User: A phenylalanine, flanked along its strand by histidines and charged residues, marks this site on a FecR protein domain-containing protein from Acetobacter.

The target sequence is: MPEKMHDHFVMRHRGRQAPQQYVWNGNRVTVDARSGAYFSSSKTKNIMQVADGRIGMEIQRNQTWISAGALKLAGKNANFDIKLQGQTVILSLYAGTMNWLREAQHHAITSPQVFHFSKRKSDSSELIKSHPLTGDASLVQQAWRNGQIILNNSTLQAAVEEFNQYSDTQCLISSNSLNQRKISGSFDLLKIKDFAQAVSFLLGCKTKYEKGKIVFYV

The starting 66-residue minibinder is: MTRLEFLTRVIRDFRRRYRHYPGGTFVFETEERDGELIVYPSLVRRDEDGREEVFRFDPIRARIEQ

Co-folded model of the target and the binder:
Amino acid sequence: MPEKMHDHFVMRHRGRQAPQQYVWNGNRVTVDARSGAYFSSSKTKNIMQVADGRIGMEIQRNQTWISAGALKLAGKNANFDIKLQGQTVILSLYAGTMNWLREAQHHAITSPQVFHFSKRKSDSSELIKSHPLTGDASLVQQAWRNGQIILNNSTLQAAVEEFNQYSDTQCLISSNSLNQRKISGSFDLLKIKDFAQAVSFLLGCKTKYEKGKIVFYV
Amino acid sequence: MTRLEFLTRVIRDFRRRYRHYPGGTFVFETEERDGELIVYPSLVRRDEDGREEVFRFDPIRARIEQ
């Protein structure tokens, strides 16, 4: 007989606000702004299904099954982020190992690495690409869990996209020459105006406030 | 109280208190505003016609320490 699931609930973080943390069956879970997941458990299984956005998780000793789009994973002692982005599922595995479940096959995947999977099931849930996390990259990528954005030679375009997740006031880049300009620094993810001030100072660009937006231009 | 402590307690206590409710899925939506963390609990289920019903509980709030 199939095992009856005893416990299930949804956690959803409503707004553009700081990520939220809680403990579920001994696992530390972080839910990003405007993100959510379905959680269920039984005597032998913990299941987390990513519904939207980005979820961080530290699995202790209990076997946990994870799905996101068509991607299916299993982990027992792992630290990771999983993010639904467009047609891609991005897995950042910081510590431990996980199994990528393809049909009847299990493929061990190891840390520290970032993996990009196809979100769709129709033709395949395929690994698109992967790359190792070297140096401080794991710490930089986990900073959001603690309310920080760490930029390490990041493009202005990427930085703006990240800050815009946490603010009703949005940054925009109107001069194309700025998109690929590089910025480094550590910021509170809720303080987009501090970020904007730093951009203006460091890149020598101009800012203007227009209809609730901060626009960077030359 | 930290966000981790508050959310962990709210979810655990709510599930225990209401574990006898038949059918449906509990949904916890969270919001933080002015140093206060707010949880909006609800129960989502389907009626006899397959239409989604949502039952909303009173929000649960706490002041959050840095």

How do they meet?

Reply: The binder's first strand pairs with the target backbone from Val10 to Arg14, while its first helix covers target Phe9, Met11 and the stretch from Gln20 to Val23. All structures and effects here come from computation, with no experimental measurement.

User: What does mutating glutamate 29 to glutamine do to the binder?

Reply: Glu29, on the first strand, lies against target Arg12 and forms a salt bridge with target Arg14. The design is predicted to bind worse, so the parent sequence stays. No reliable pose emerges, but glutamine keeps the shape and drops the charge, which suggests that attraction to the arginines helps.

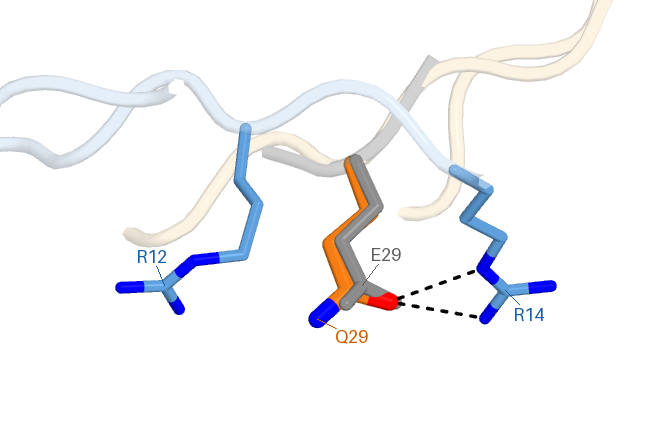
Glutamate 29 to glutamine, with the old side chain gray, the new one orange, and target Arg12 and Arg14 blue. These views use one predicted model apiece and draw its polar contacts as dashes; the text goes by what most predictions agree on, which may be fewer bonds.

User: What about glutamate 29 to leucine with glutamate 31 to valine?

Reply: Glu29 pairs with target Arg14, while Glu31, further along the strand, only grazes target Arg14 and Gln17. Computed binding goes down sharply, and the binder's placement is uncertain. Removing both acids near the arginines may be responsible, though their shares cannot be separated.

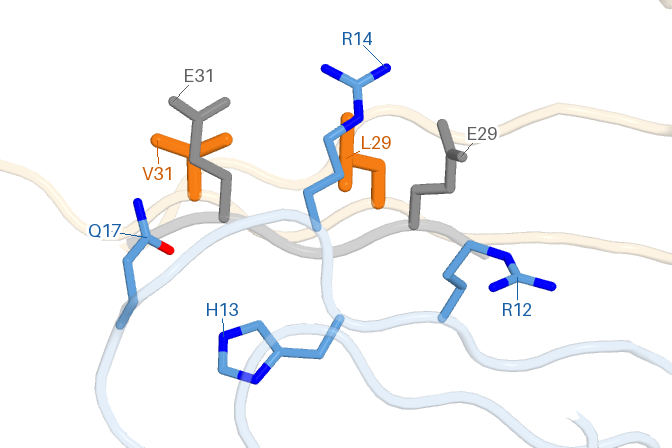
Glutamate 29 to leucine and glutamate 31 to valine, beside target Arg12, His13, Arg14 and Gln17.

User: And threonine 8 to leucine?

Reply: Thr8, in the first helix, rests on target Val23 and hydrogen bonds to its backbone. The mutation is predicted to impair binding. The new contacts are unresolved, but leucine has no hydroxyl to make that bond, a likely cost.

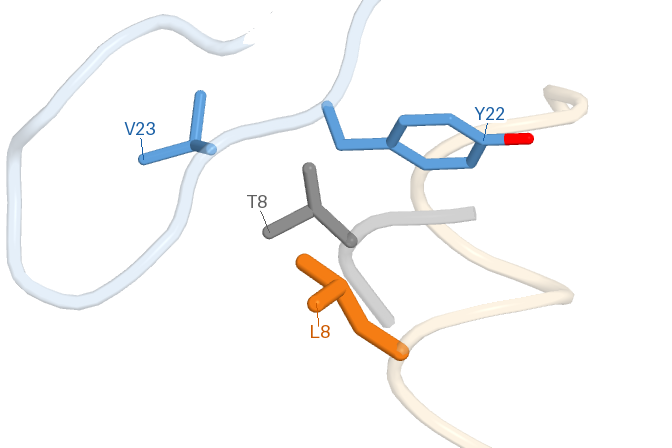
Threonine 8 to leucine, near target Tyr22 and Val23.

User: How does glutamate 29 to phenylalanine fare?

Reply: This replaces the acid beside target Arg12 and Arg14 with an aromatic ring. Predicted affinity falls steeply, leaving no dependable pose. Rings can stack on arginine, but here that apparently fails to make up for the salt bridge.

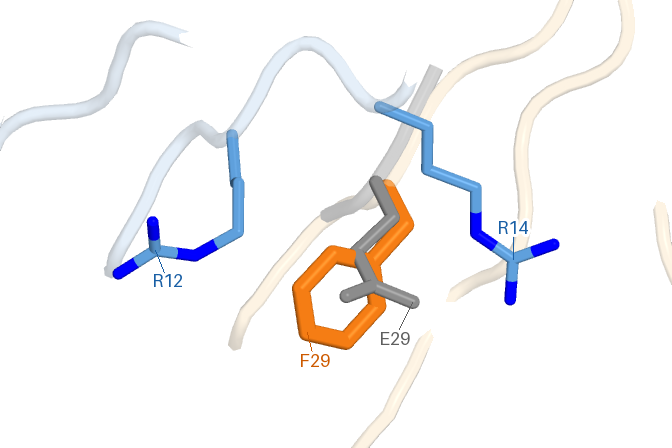
Glutamate 29 to phenylalanine, facing target Arg12 and Arg14.

User: Suppose we combine phenylalanine 26 to valine, phenylalanine 28 to isoleucine and threonine 30 to tyrosine?

Reply: All three make backbone hydrogen bonds to the target: Phe26 with Val10, Phe28 with Val10 and Arg12, and Thr30 with Arg12 and Arg14. Phe28 also touches target Phe9 and Met11, and Thr30 touches Met11. The design is disfavored by the calculation. Altered packing might disturb the strand pairing, but the geometry is uncertain and no single mutation can be blamed.

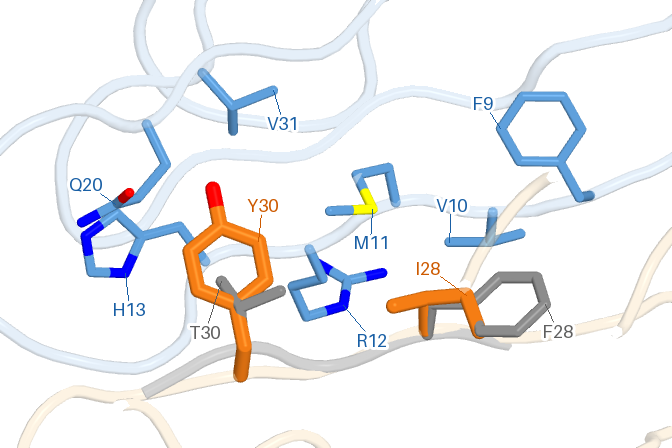
Threonine 30 to tyrosine and phenylalanine 28 to isoleucine, along target Phe9 through His13.

User: What happens with arginine 3 to methionine and glycine 24 to leucine?

Reply: Arg3, in the first helix, skims target Pro19, Gln20 and Gln21, and Gly24, in a loop, brushes target His8. Computed binding is about the same, so neither mutation is kept. Met3 leans on target Gln20, while Leu24 finds no lasting partner. Binder Phe26 also gains contact with target Phe9, and binder Thr30 touches and hydrogen bonds to Gln20, without evident benefit.

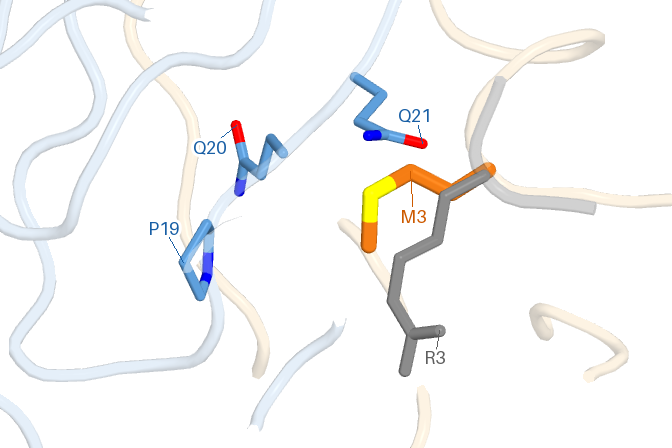
Arginine 3 to methionine, near target Pro19, Gln20 and Gln21.

User: How about leucine 7 to lysine, glutamate 29 to tyrosine and glutamate 31 to methionine?

Reply: Leu7, in the first helix, touches target Gln20. Glu29 bridges to target Arg14, which Glu31 only just reaches. This design is predicted to bind far worse and cannot be placed with confidence. Losing two acids and adding a lysine makes the binder more positive, plausibly a poor match for the target's arginines.

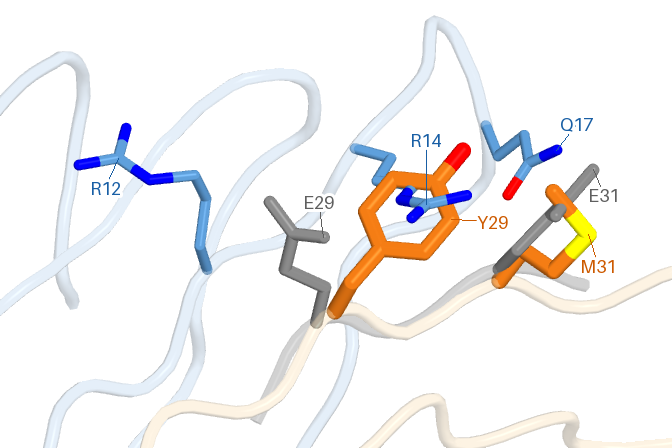
Glutamate 29 to tyrosine and glutamate 31 to methionine, beside target Arg12, Arg14 and Gln17.

User: What does tyrosine 40 to tryptophan do?

Reply: Tyr40 reaches from the second strand to target Arg14. Predicted affinity hardly moves, and the parent sequence stands. Trp40 makes no consistent target contact, so the tyrosine's contact probably contributes little.

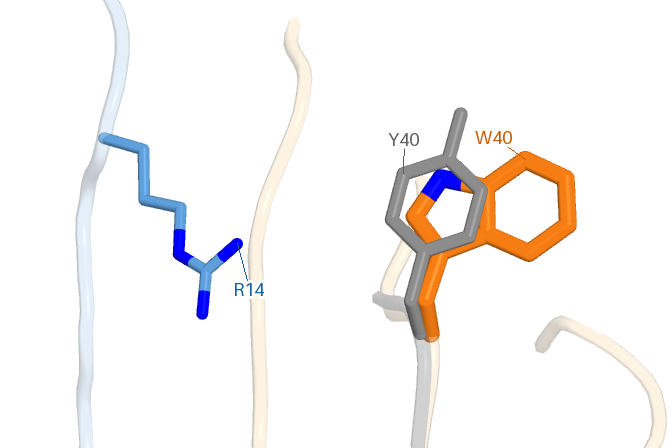
Tyrosine 40 to tryptophan, with target Arg14.

User: And valine 27 to glutamine with threonine 30 to glutamine?

Reply: Val27 sits against target Val10, while Thr30 touches target Met11 and takes part in the backbone pairing. Computed binding goes down. There is no trustworthy pose, but both old residues are beta-branched and suit strands, so replacing them may loosen the paired edge.

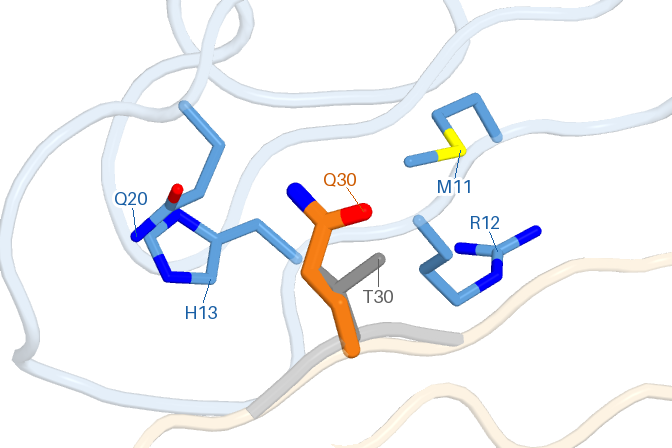
Threonine 30 to glutamine, among target Met11, Arg12, His13 and Gln20.

User: What about phenylalanine 28 to serine?

Reply: Phe28 lays its ring against target Phe9 and Met11 in the middle of the paired strand. The mutation is strongly disfavored by the calculation. Although the resulting arrangement is unclear, a small polar serine probably leaves that hydrophobic patch uncovered.

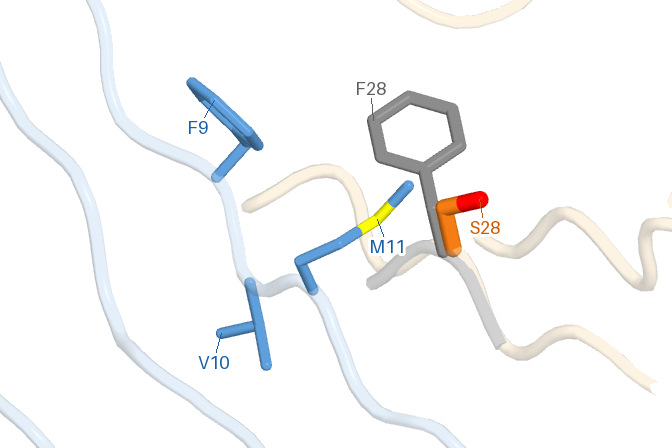
Phenylalanine 28 to serine, beside target Phe9, Val10 and Met11.

User: How does glutamate 32 to arginine compare?

Reply: Glu32, late in the first strand, hydrogen bonds to target Gln20 and, through its backbone, to target Gln17. Predicted binding is essentially unchanged, and the mutation is not retained. Arg32 keeps only the backbone bond, suggesting that the side chain matters little here.

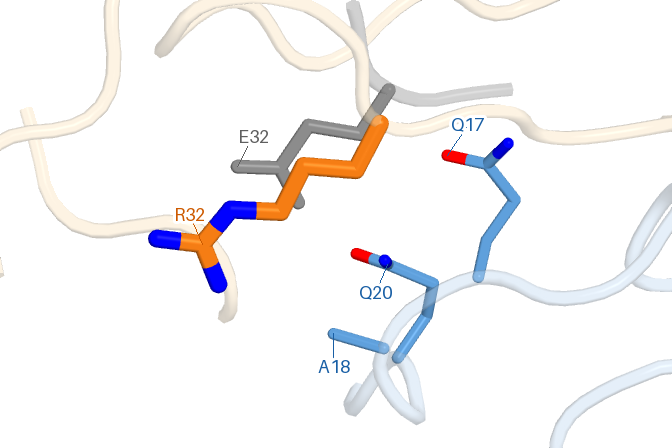
Glutamate 32 to arginine, near target Gln17, Ala18 and Gln20.

User: And glutamate 29 to tryptophan?

Reply: The parent sequence still has Glu29 against target Arg12 and Arg14. Predicted affinity falls, with no well-defined pose. The missing salt bridge is again a likely cause. Bulk alone seems insufficient, since the smaller phenylalanine costs more.

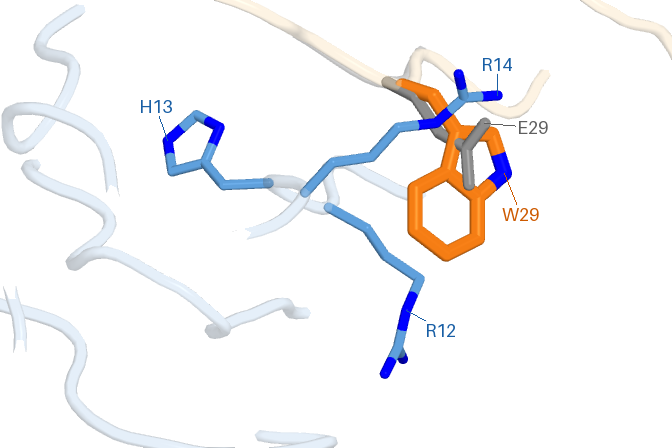
Glutamate 29 to tryptophan, beside target Arg12, His13 and Arg14.

User: What comes of arginine 15 to alanine with threonine 30 to aspartate?

Reply: Arg15, in the first helix, touches target Phe9 and forms a salt bridge with target Asp7, while Thr30 lies by target Met11. Together the mutations are predicted to impair binding, and the new contacts are uncertain. Alanine may cover Phe9 poorly, and aspartate is a weak strand former, so either could contribute.

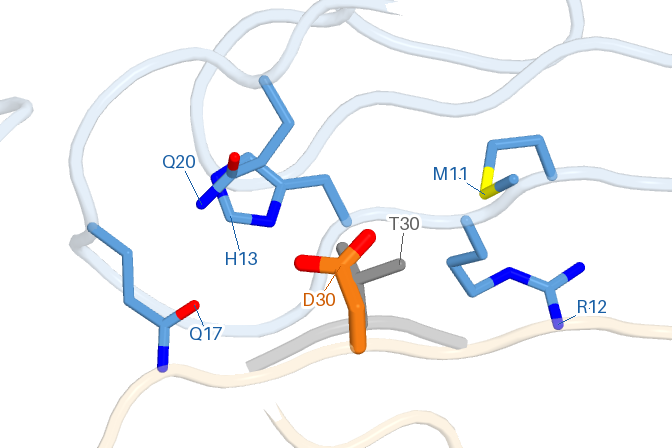
Threonine 30 to aspartate, among target Met11, Arg12, His13, Gln17 and Gln20.

User: What about leucine 7 to phenylalanine, phenylalanine 28 to leucine and glutamate 29 to isoleucine?

Reply: On the target, Leu7 meets Gln20, Phe28 meets Phe9 and Met11, and Glu29 meets Arg12 and Arg14. Computed binding stays roughly level, so the parent sequence remains. Phe7 adds contact with target Tyr22, Leu28 keeps Met11 and the backbone pairing, and Ile29 touches Arg14 without a salt bridge. Binder Arg15 gains a hydrogen bond to target Asn25. The acid at 29 is thus dispensable in this combination, perhaps because isoleucine suits a strand or the added contacts compensate.

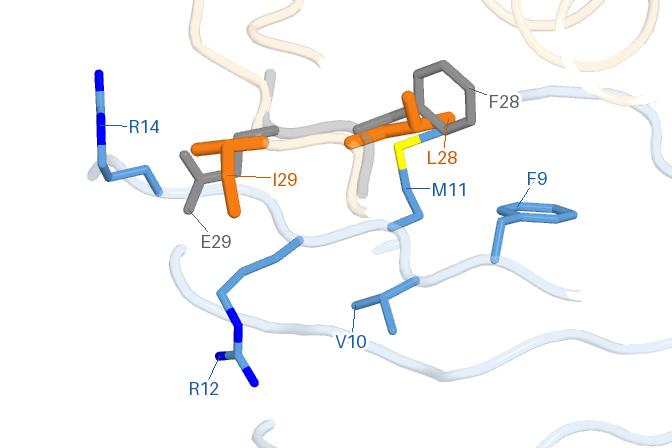
Phenylalanine 28 to leucine and glutamate 29 to isoleucine, along target Phe9, Met11, Arg12 and Arg14.

User: How does leucine 4 to glutamate fare?

Reply: Leu4, early in the first helix, lies across target Gln21, Tyr22 and Val23. The design is predicted to bind better and becomes the parent sequence. Glu4 keeps those contacts and adds a salt bridge to target Arg28, the likely source of the gain. Binder Thr30 also picks up a hydrogen bond to target Gln20.

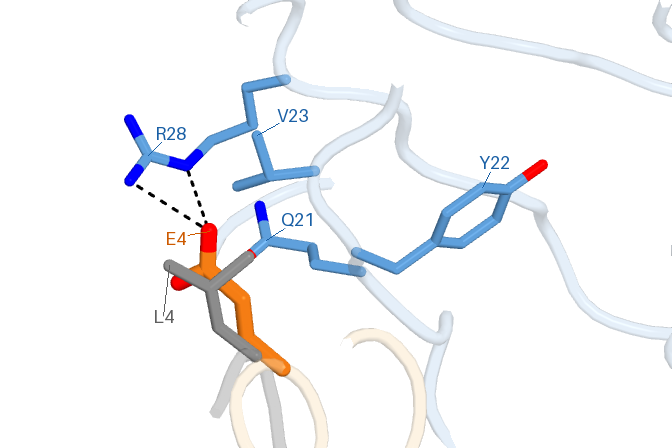
Leucine 4 to glutamate, with target Gln21, Tyr22, Val23 and Arg28.

User: And phenylalanine 26 to leucine?

Reply: Phe26 pairs through its backbone with target Val10. Computed binding goes up, and the mutation joins Glu4 in the parent sequence. Leu26 makes the same backbone bond. Elsewhere, binder Arg15 gains a hydrogen bond to target Asn25, and binder Thr25 loses touch with target Phe9. These contacts do not clearly explain the gain.

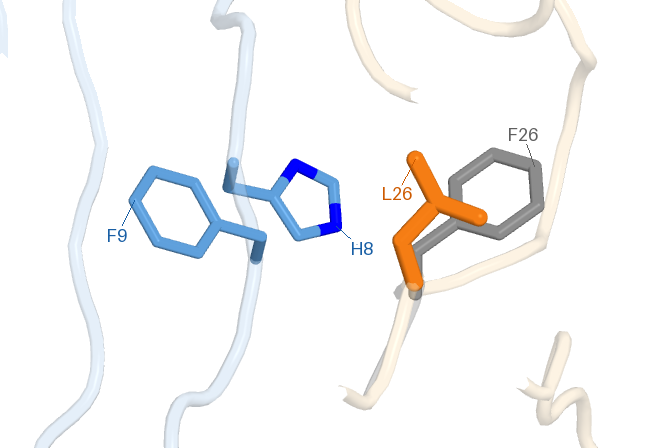
Phenylalanine 26 to leucine, near target His8 and Phe9.

User: What happens with arginine 15 to leucine, tyrosine 18 to phenylalanine and glutamate 32 to aspartate?

Reply: Arg15 touches target Phe9, bridges to Asp7 and hydrogen bonds to Asn25. Tyr18, in the same helix, has no stable target contact, and Glu32 rests on target Gln17 and bonds to it through the backbone. The design is favored by the calculation, and all three mutations are carried forward.

Leu15 still lies against Asp7 and Phe9, Phe18 stays off the target, and Asp32 keeps the backbone bond. Binder Arg3 now touches and hydrogen bonds to target Gln20, and binder Thr25 regains Phe9. Hydrophobic cover of Phe9 may outweigh the lost salt bridge, but no mutation is tested alone.

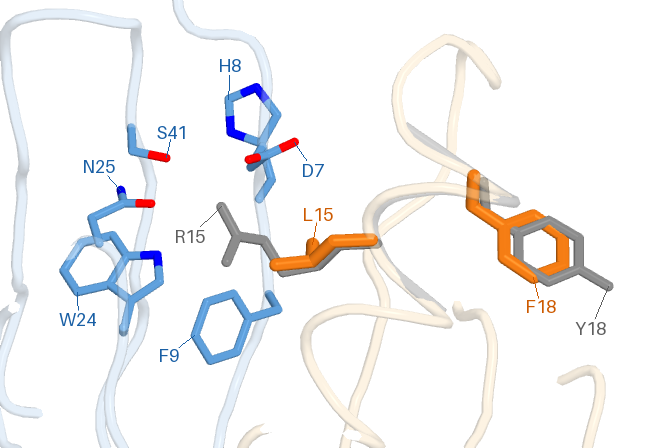
Arginine 15 to leucine and tyrosine 18 to phenylalanine, with target Asp7, His8, Phe9 and Asn25.

User: What about isoleucine 11 to valine with isoleucine 38 to valine?

Reply: Ile11, in the first helix, contacts target Phe9, Met11 and Tyr22, while Ile38, on the second strand, has no persistent target contact. The pair is predicted to improve binding and is kept. Val11 retains only Phe9, and Val38 remains outside the interface, so the contacts offer no explanation. Smaller side chains might let the helix and sheet settle differently.

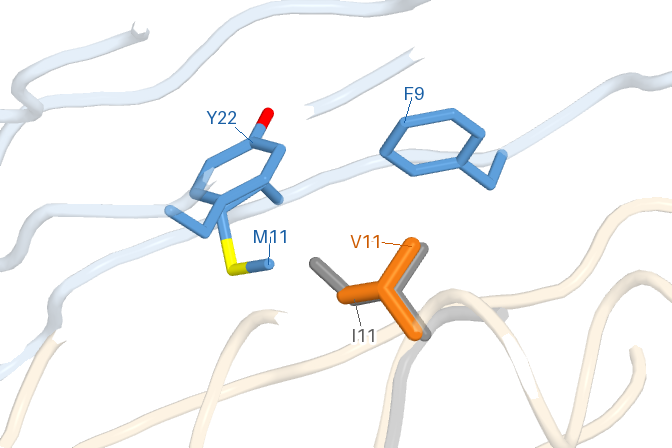
Isoleucine 11 to valine, beside target Phe9, Met11 and Tyr22.

User: Which design comes out best overall?

Reply: That last one, which is predicted to bind far better than the start and has a confidently modelled interface. It carries Glu4, Val11, Leu15, Phe18, Leu26, Asp32 and Val38.

Its sequence is: MTREEFLTRVVRDFLRRFRHYPGGTLVFETEDRDGELVVYPSLVRRDEDGREEVFRFDPIRARIEQ

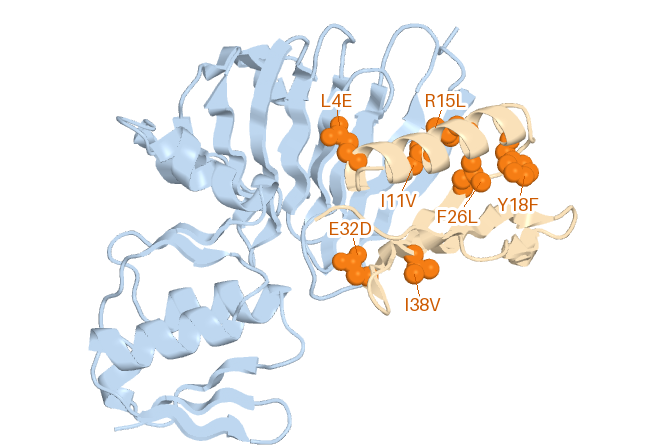
The final complex, with the target pale blue, the binder pale orange, and side chains that differ from the start as orange spheres.

User: So what does this target want from a binder?

Reply: The predictions favor a strand whose positions 26, 28 and 30 pair with the target backbone from His8 to Arg14. They prefer leucine to phenylalanine at 26, and a large hydrophobic residue at 28 against target Phe9 and Met11. Glutamate is favored at 29, facing target Arg14, with which binder Glu31 also forms a salt bridge in the final model. Val27 and Thr30 seem worth keeping, although they are only changed in combinations.

On the helix, the predictions favor glutamate at 4 for target Arg28 and threonine at 8 for the backbone of target Val23. Valine at 11 and leucine at 15 cover target Phe9, though each is supported only alongside other mutations. In the final model, binder Leu7 meets target Met11 and Tyr22, and binder Arg19 supplies the salt bridge to target Asp7.

The calculations argue against a small polar residue at 28, leucine at 8, and glutamine or an aromatic ring at 29. They also strongly disfavor the designs that remove the acids at both 29 and 31.